Variants of a minibinder against pseudoazurin

The starting design is a 74-residue minibinder that rests two helices, a strand and a loop against the surface loops of pseudoazurin from Pseudomonadota. All structures and binding effects described here are predicted by computation, not measured.

Target sequence: MNRTRNAAGRLVRLLCVGTMAVAGAQAAQADDIRIRMLDTSASGPLAFQPGFVKAKVGDTVIFEPTPNGGHSSVSLLVPPGAHAWSGEADTALRVKLEAEGVYLYACAAHERMGMVGVIQVGTPVNLAAAQAMAKKTSATFVMNKDRFTQALAQVK

Starting binder sequence: QKIFKVKSGEERAIFIALMAMAGRKEFTYIDKDGKIRTVTFTPQKASLDDFEKVLREKGLDALLELIKEIKAAQ

The two are predicted to dock like this:
């Protein structure tokens, strides 16, 4: 009888101390990050807003369309360890960011109009590859030609 | 004068781009359901030569006269 009561009392004290320590360690949480797919923005027509996002591994990006805009999100380049994505037009899309690096994406219908964006997750381990892809892709743009350059300038 | 019928989001984006290059801040059109829609935007400078190629690829050659008008106005 007395051994089980003493053991339960000790476990309760250890659990309380452990719970307080664990609660402090859980302050950093994964975030949901909205990227709107817009007909018009301050940066011109046909835009992802924001056009550059800095995130953490485990964060989720939510691509939200303007109704009837014909907008989608398709990955152009992802870092090693991440999964490419291809969303449907006018449909919201959730993308979990599973690897560090630079992600390039575009609207499938509007890529040539410069409807593109950049996500940095942690350390930009593939920045050189991302810059090369962005330069090649931007050469095909008919408008909004500086969007990749402006977004990639924010990568640190 | 002419009110364009716009059947897809891709066509819509092409018209937005052309009107923005023409210095307009809005475009009114008839959507695929027959409803009148207006979209607003900021005027934008664009590469007109590259745009001509896109219009030909998409079978929108009738809009090439609009590009000539935009070039003449710049």
């Amino acid at each position: 009888m007395n051994r089980t009561r003493n053991a339960a009392g000790r476990l309760v004290r250890l659990l309380c101390v452990g719970t307080m320590a664990v609660a402090g360690a859980q302050a950093a949480q994964a975030d949901d990050i909205r990227i709107r797919m817009l007909d018009t923005s301050a940066s011109g027509p046909l835009a992802f807003q924001p056009g550059f996002v800095k995130a953490k591994v485990g964060d989720t990006v939510i691509f939200e369309p303007t109704p009837n805009g014909g907008h989608s999100s398709v990955s152009l380049l992802v870092p090693p360890g991440a999964h490419a994505w291809s969303g449907e037009a006018d449909t919201a899309l959730r993308v979990k960011l599973e690897a560090e690096g630079v992600y390039l994406y575009a609207c499938a219908a509007h890529e040539r109009m410069g409807m593109v964006g950049v996500i940095q997750v942690g350390t930009p381990v593939n920045l050189a590859a991302a810059q090369a892809m962005a330069k090649k892709t931007s050469a095909t743009f008919v408008m909004n030609k500086d969007r990749f350059t402006q977004a990639l300038a924010q990568v640190k | 004068q002419k009110i364009f019928k716009v059947k897809s989001g891709e066509e819509r984006a092409i018209f937005i781009a052309l009107m923005a290059m023409a210095g307009r801040k809005e475009f009114t059109y008839i959507d695929k359901d027959g409803k009148i829609r207006t979209v607003t935007f900021t005027p934008q400078k664009a590469s007109l030569d590259d745009f001509e190629k896109v219009l030909r690829e998409k079978g929108l050659d009738a809009l090439l006269e609009l590009i000539k008008e935009i070039k003449a106005a710049q």

The binder's first helix lies across target Pro45, Leu46, His110 and Met143, while Phe51 of its second helix covers target Met113 and Val142. Binder Arg12, Asp50 and Glu57 form salt bridges with target Asp39, Lys145 and Arg112, respectively, and binder Gln44 hydrogen-bonds to target Asn144.

The first candidate, with isoleucine in place of Lys32 and valine in place of Phe41, is expected to be a stronger binder. Both loop positions are peripheral: Ile32 now grazes target Asn68, and Val41 still brushes target Thr40 but no longer Pro45. The binder shifts, bringing its Ile14 against target His110 and Met113 and breaking the salt bridge to target Lys145. The new seating may explain the gain, though neither mutation is isolated. This becomes the parent sequence, the basis for further candidates until one surpasses it.

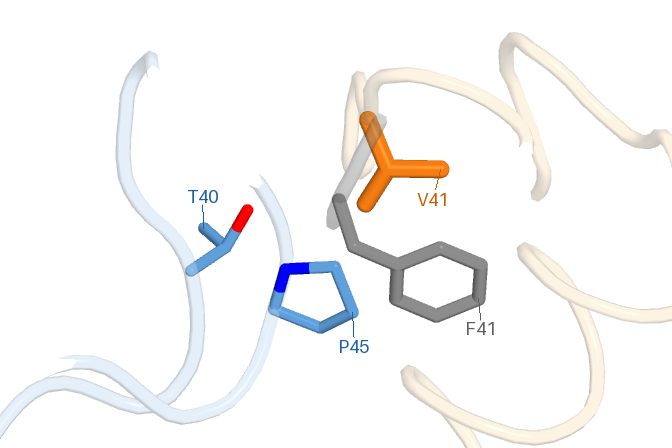
Valine in place of Phe41 near target Thr40 and Pro45, with the old side chain gray, the new one orange and the target blue. Only one of the repeated predictions is pictured each time, with dashes for its possible hydrogen bonds; the text counts only contacts that most of the models share.

Serine in place of both Gly9 and Gln44 is expected to hurt. Gly9 had a backbone hydrogen bond with target Asn68, while Gln44 reached from its loop to lie against target Met143 and hydrogen-bond to Asn144. The serines only skim these regions, and Ser44 is probably too short to bridge the gap.

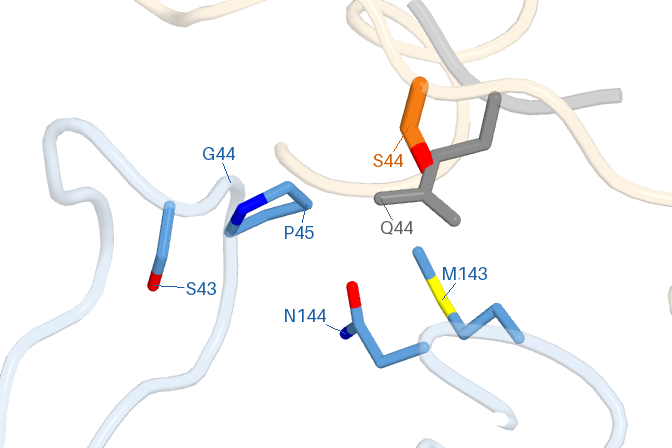
Serine in place of Gln44, beside target Pro45, Met143 and Asn144.

With histidine in place of Met21, methionine in place of Gln44 and arginine in place of Phe51, the binder is far less likely to bind, by the model. No reliable arrangement of the complex emerges, so the new contacts are unknown. Met21 and Phe51 had rested on target Met143 and Met113, greasy surfaces that may suit polar replacements poorly, and methionine lacks glutamine's hydrogen-bonding amide.

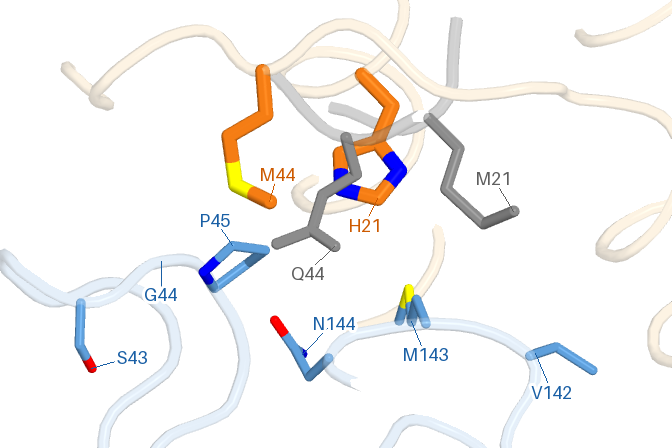
Methionine in place of Gln44 and histidine in place of Met21, near target Pro45, Met143 and Asn144.

Tryptophan in place of Val54 with aspartate in place of Glu57, both in the second helix, is predicted to be deleterious. The tryptophan extends the contact with target Val142 to Arg112 and Met113, but the shorter acid loses the salt bridge to Arg112. Binder Lys58 also loses its hydrogen bond to the backbone of target Ala109. The added bulk apparently cannot repay these losses.

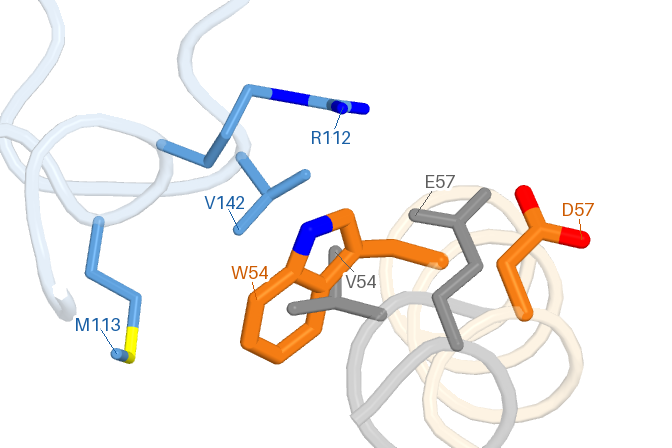
Tryptophan in place of Val54 and aspartate in place of Glu57, with target Arg112, Met113 and Val142.

Isoleucine in place of Thr42 is predicted to be neutral. This loop position goes from grazing target Ala42 and Pro45 to resting on Ala42, a contact that seems to add little. The parent sequence stays as it is.

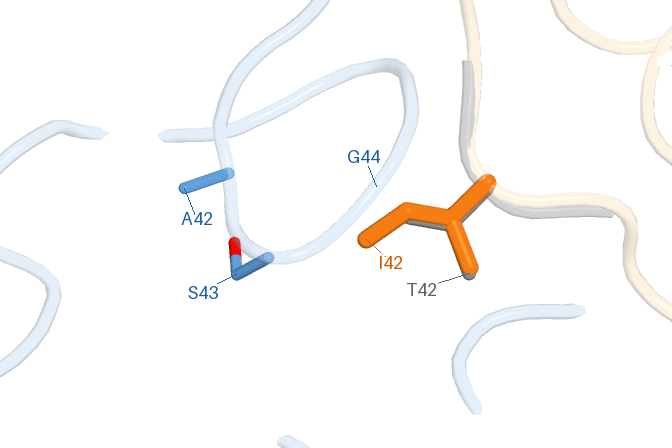
Isoleucine in place of Thr42, beside target Ala42, Ser43 and Gly44.

Threonine in place of Ile14, in the first helix, is expected to help greatly. Isoleucine simply pressed against target His110 and Met113, whereas threonine keeps the methionine contact and hydrogen-bonds to the histidine. With a methyl and a hydroxyl on one small side chain, it plausibly suits this boundary between nonpolar and polar surface. Binder Lys58 also settles against target Met113, and the mutation joins the parent sequence.

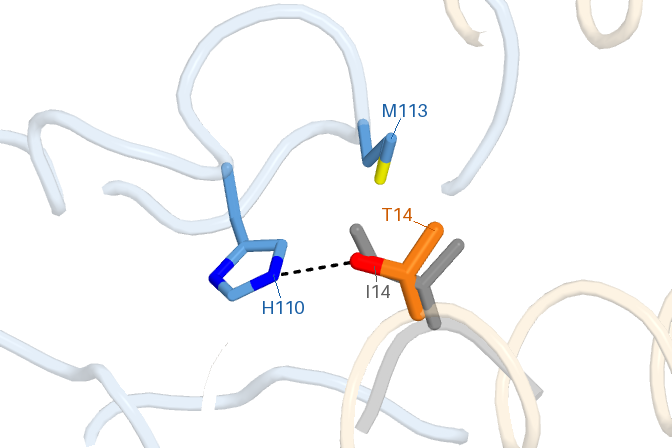
Threonine in place of Ile14, against target His110 and Met113.

A candidate with histidine in place of Thr14 and alanine in place of Asp50 is expected to be a much weaker binder. His14 still meets target Met113 but makes no hydrogen bond to target His110. Ala50 touches target Val142 as the aspartate did, so suspicion falls on position 14, although the lost charge could also matter.

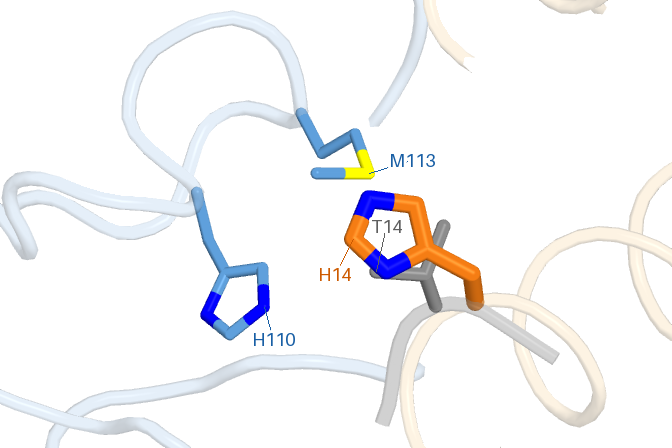
Histidine in place of Thr14, with target His110 and Met113.

Threonine in place of Ile16 with valine in place of Phe51 is predicted to be strongly deleterious. Position 16 trades target Asp39 for Thr40. The phenylalanine ring spanned target Met113, Val142 and Met143, while valine reaches only Val142. Uncovering the methionines is a likely cost, but the two mutations cannot be separated.

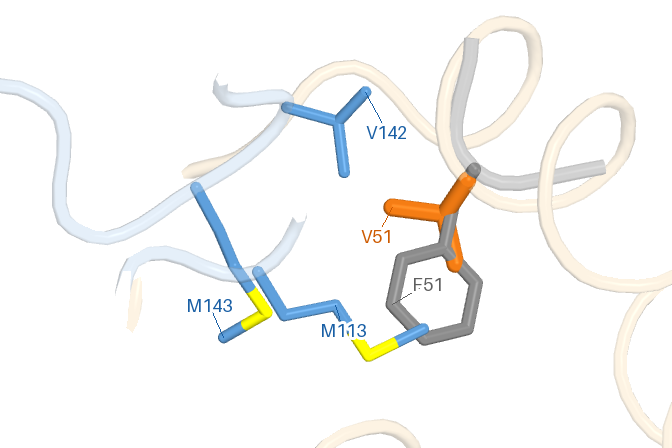
Valine in place of Phe51, facing target Met113, Val142 and Met143.

Glutamate in place of both Lys45 and Lys68, with serine in place of Asp49, is expected to hurt. These positions, in a loop, the third helix and the second helix respectively, make no lasting contact with the target before or after. The binder becomes more negative and its Gln44 shifts toward target Pro45, but the contacts offer no clear explanation.

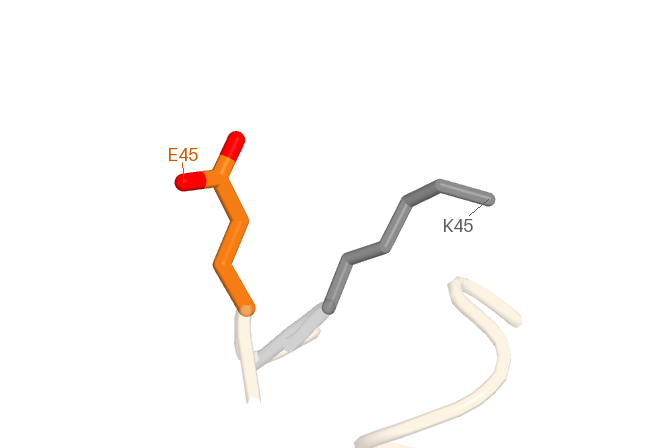
Glutamate in place of Lys45, with no target residue near enough to draw.

Given tyrosine in place of Gly9, alanine in place of Met21 and isoleucine in place of Thr42, the design is more likely to bind, by the model. Near the start of the first helix, Tyr9 lies against target Asn68 and Gly69, which glycine only skimmed. Ala21 largely withdraws from target Met143, and Ile42 stays marginal. No single mutation can take the credit, and all three enter the parent sequence.

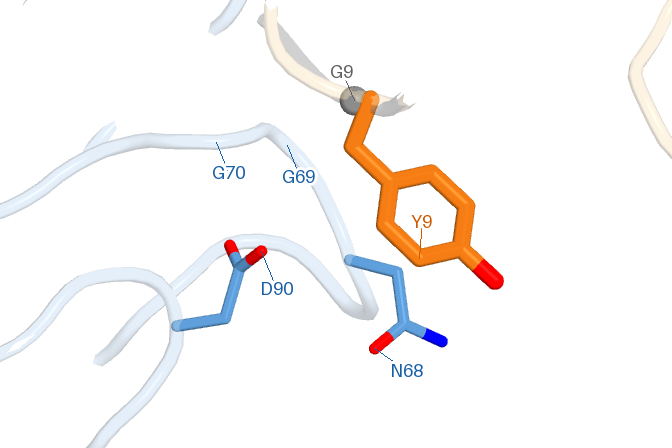
Tyrosine in place of Gly9, near target Asn68, Gly69, Gly70 and Asp90.

Glycine in place of Tyr9 with serine in place of Thr28 is predicted to be neutral, and neither is kept. Position 28, on the first strand, lies off the interface. The ring's contacts with target Asn68 and Gly69 are lost, but binder Arg12 regains a hydrogen bond to the backbone of target Pro67, perhaps in compensation. Tyrosine thus appears dispensable.

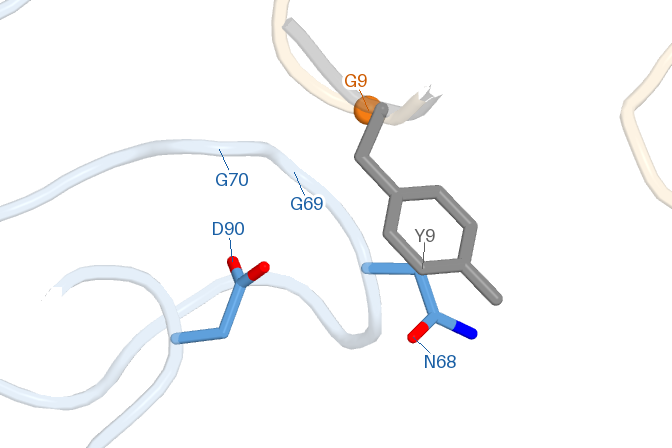
Glycine in place of Tyr9, beside target Asn68, Gly69 and Gly70.

Combining glycine in place of Tyr9, histidine in place of Thr14 and aspartate in place of Glu26 is expected to hurt badly. His14 touches target His110 without a hydrogen bond and leaves Met113, while binder Gln44 loses part of its hold on target Asn144. Since Gly9 was just tolerated and position 26 has no stable target contact, histidine is the probable cause.

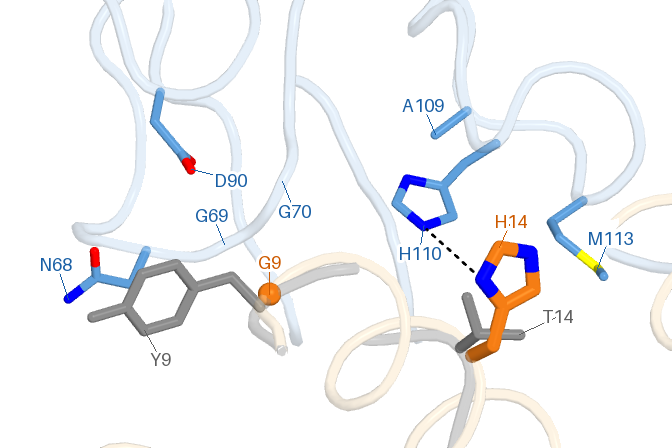
Glycine in place of Tyr9 and histidine in place of Thr14, with target Asn68, Gly69, His110 and Met113.

Asparagine in place of Tyr9, tyrosine in place of Ala20 and tryptophan in place of Val54 together leave predicted binding about the same. Asn9 adds a hydrogen bond to target Asp90, Tyr20 spreads from target Pro45 to Thr40 and Gly44, and Trp54 reaches target Met113. Binder Gln44, however, loses target Met143 and its bond to the Asn144 backbone. Gains and losses may cancel, and the parent sequence stands.

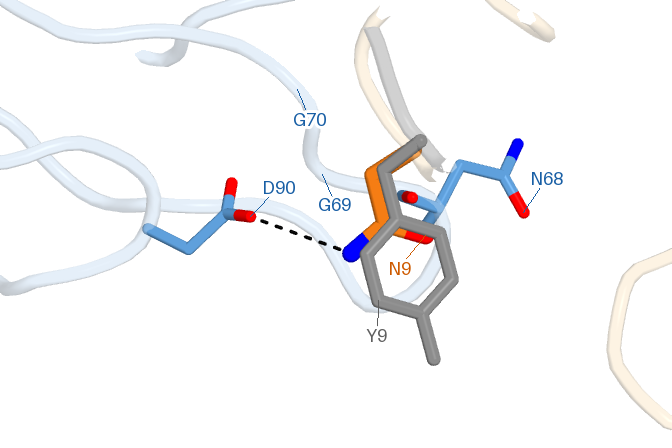
Asparagine in place of Tyr9, near target Asn68, Gly69 and Asp90.

Tryptophan in place of Thr14 is expected to give a far weaker binder. The large ring contacts target His110 and Met113, but the hydrogen bond to His110 disappears, as does that from binder Lys58 to target Ala109. This lone mutation suggests that the site rewards a small, well-placed polar group over bulk.

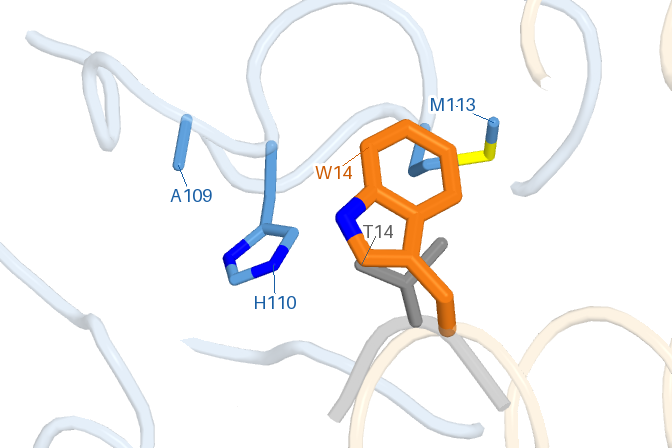
Tryptophan in place of Thr14, against target Ala109, His110 and Met113.

Histidine in place of Ile42 with glutamate in place of Gln44 is predicted to be neutral and is not carried forward. His42 leans on target Ala42. Glu44 loses the side-chain hydrogen bond to target Asn144 but keeps the bond to its backbone and the contact with target Met143. Matching glutamine's reach may be enough.

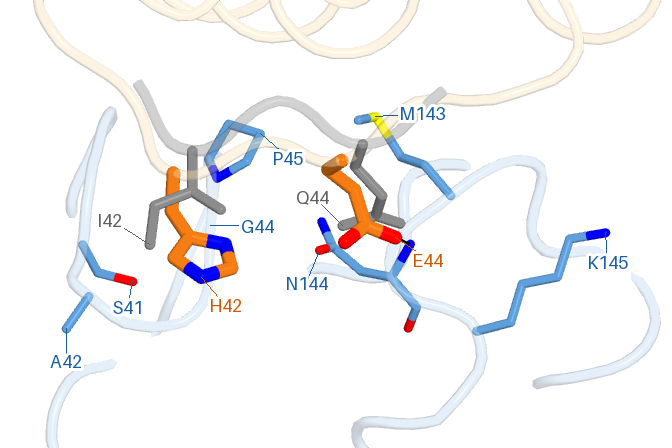
Glutamate in place of Gln44 and histidine in place of Ile42, with target Ala42, Pro45, Met143 and Asn144.

Valine in place of Ile42 is expected neither to help nor to hurt, so isoleucine stays. Valine sits on target Ala42, where isoleucine only brushed the surrounding loop. Like the other variants here, it points to a tolerant position.

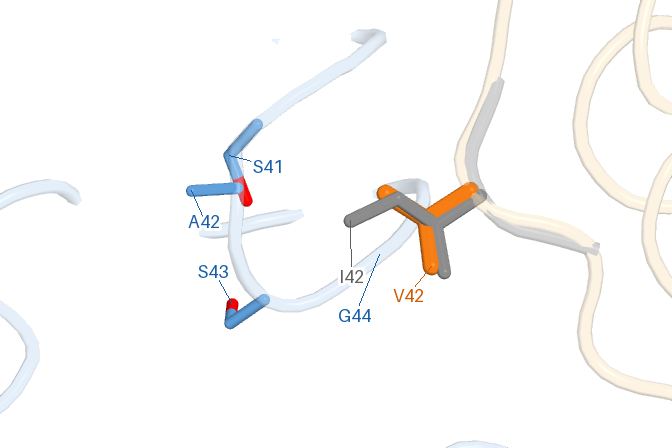
Valine in place of Ile42, beside target Ser41, Ala42, Ser43 and Gly44.

The best design overall carries Tyr9, Thr14, Ala21, Ile32, Val41 and Ile42. It is expected to be a much stronger binder than the starting design, and its interface is modelled with confidence.

Final binder sequence: QKIFKVKSYEERATFIALMAAAGRKEFTYIDIDGKIRTVTVIPQKASLDDFEKVLREKGLDALLELIKEIKAAQ

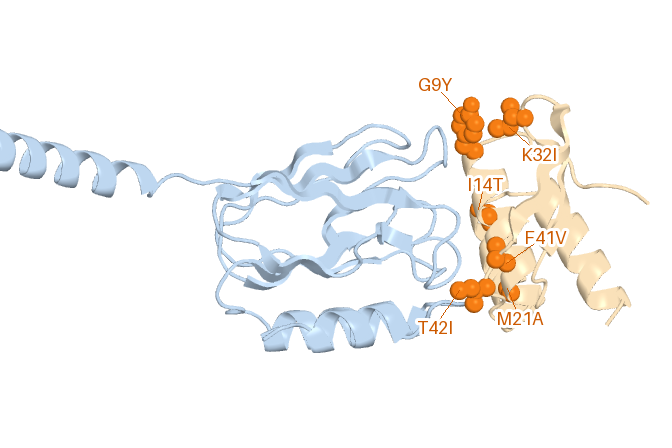
The final complex, with the target pale blue, the binder pale orange and side chains that differ from the start as orange spheres.

Against this target, the predictions most clearly favor threonine at binder position 14, hydrogen-bonding to target His110 while touching Met113. On evidence from combined mutations, they also favor a large nonpolar ring at 51 over target Met113 and Val142, glutamine or glutamate at 44 to reach target Asn144, and glutamate at 57 to pair with target Arg112. Binder Arg12 pairs with target Asp39 in both the starting and final designs, though it is never varied. Binder positions 9 and 42 accept several side chains. The predictions disfavor isoleucine, histidine or tryptophan at 14, along with combinations that shorten 44 or 57, make 51 small or charged, or turn the lysines at 45 and 68 acidic.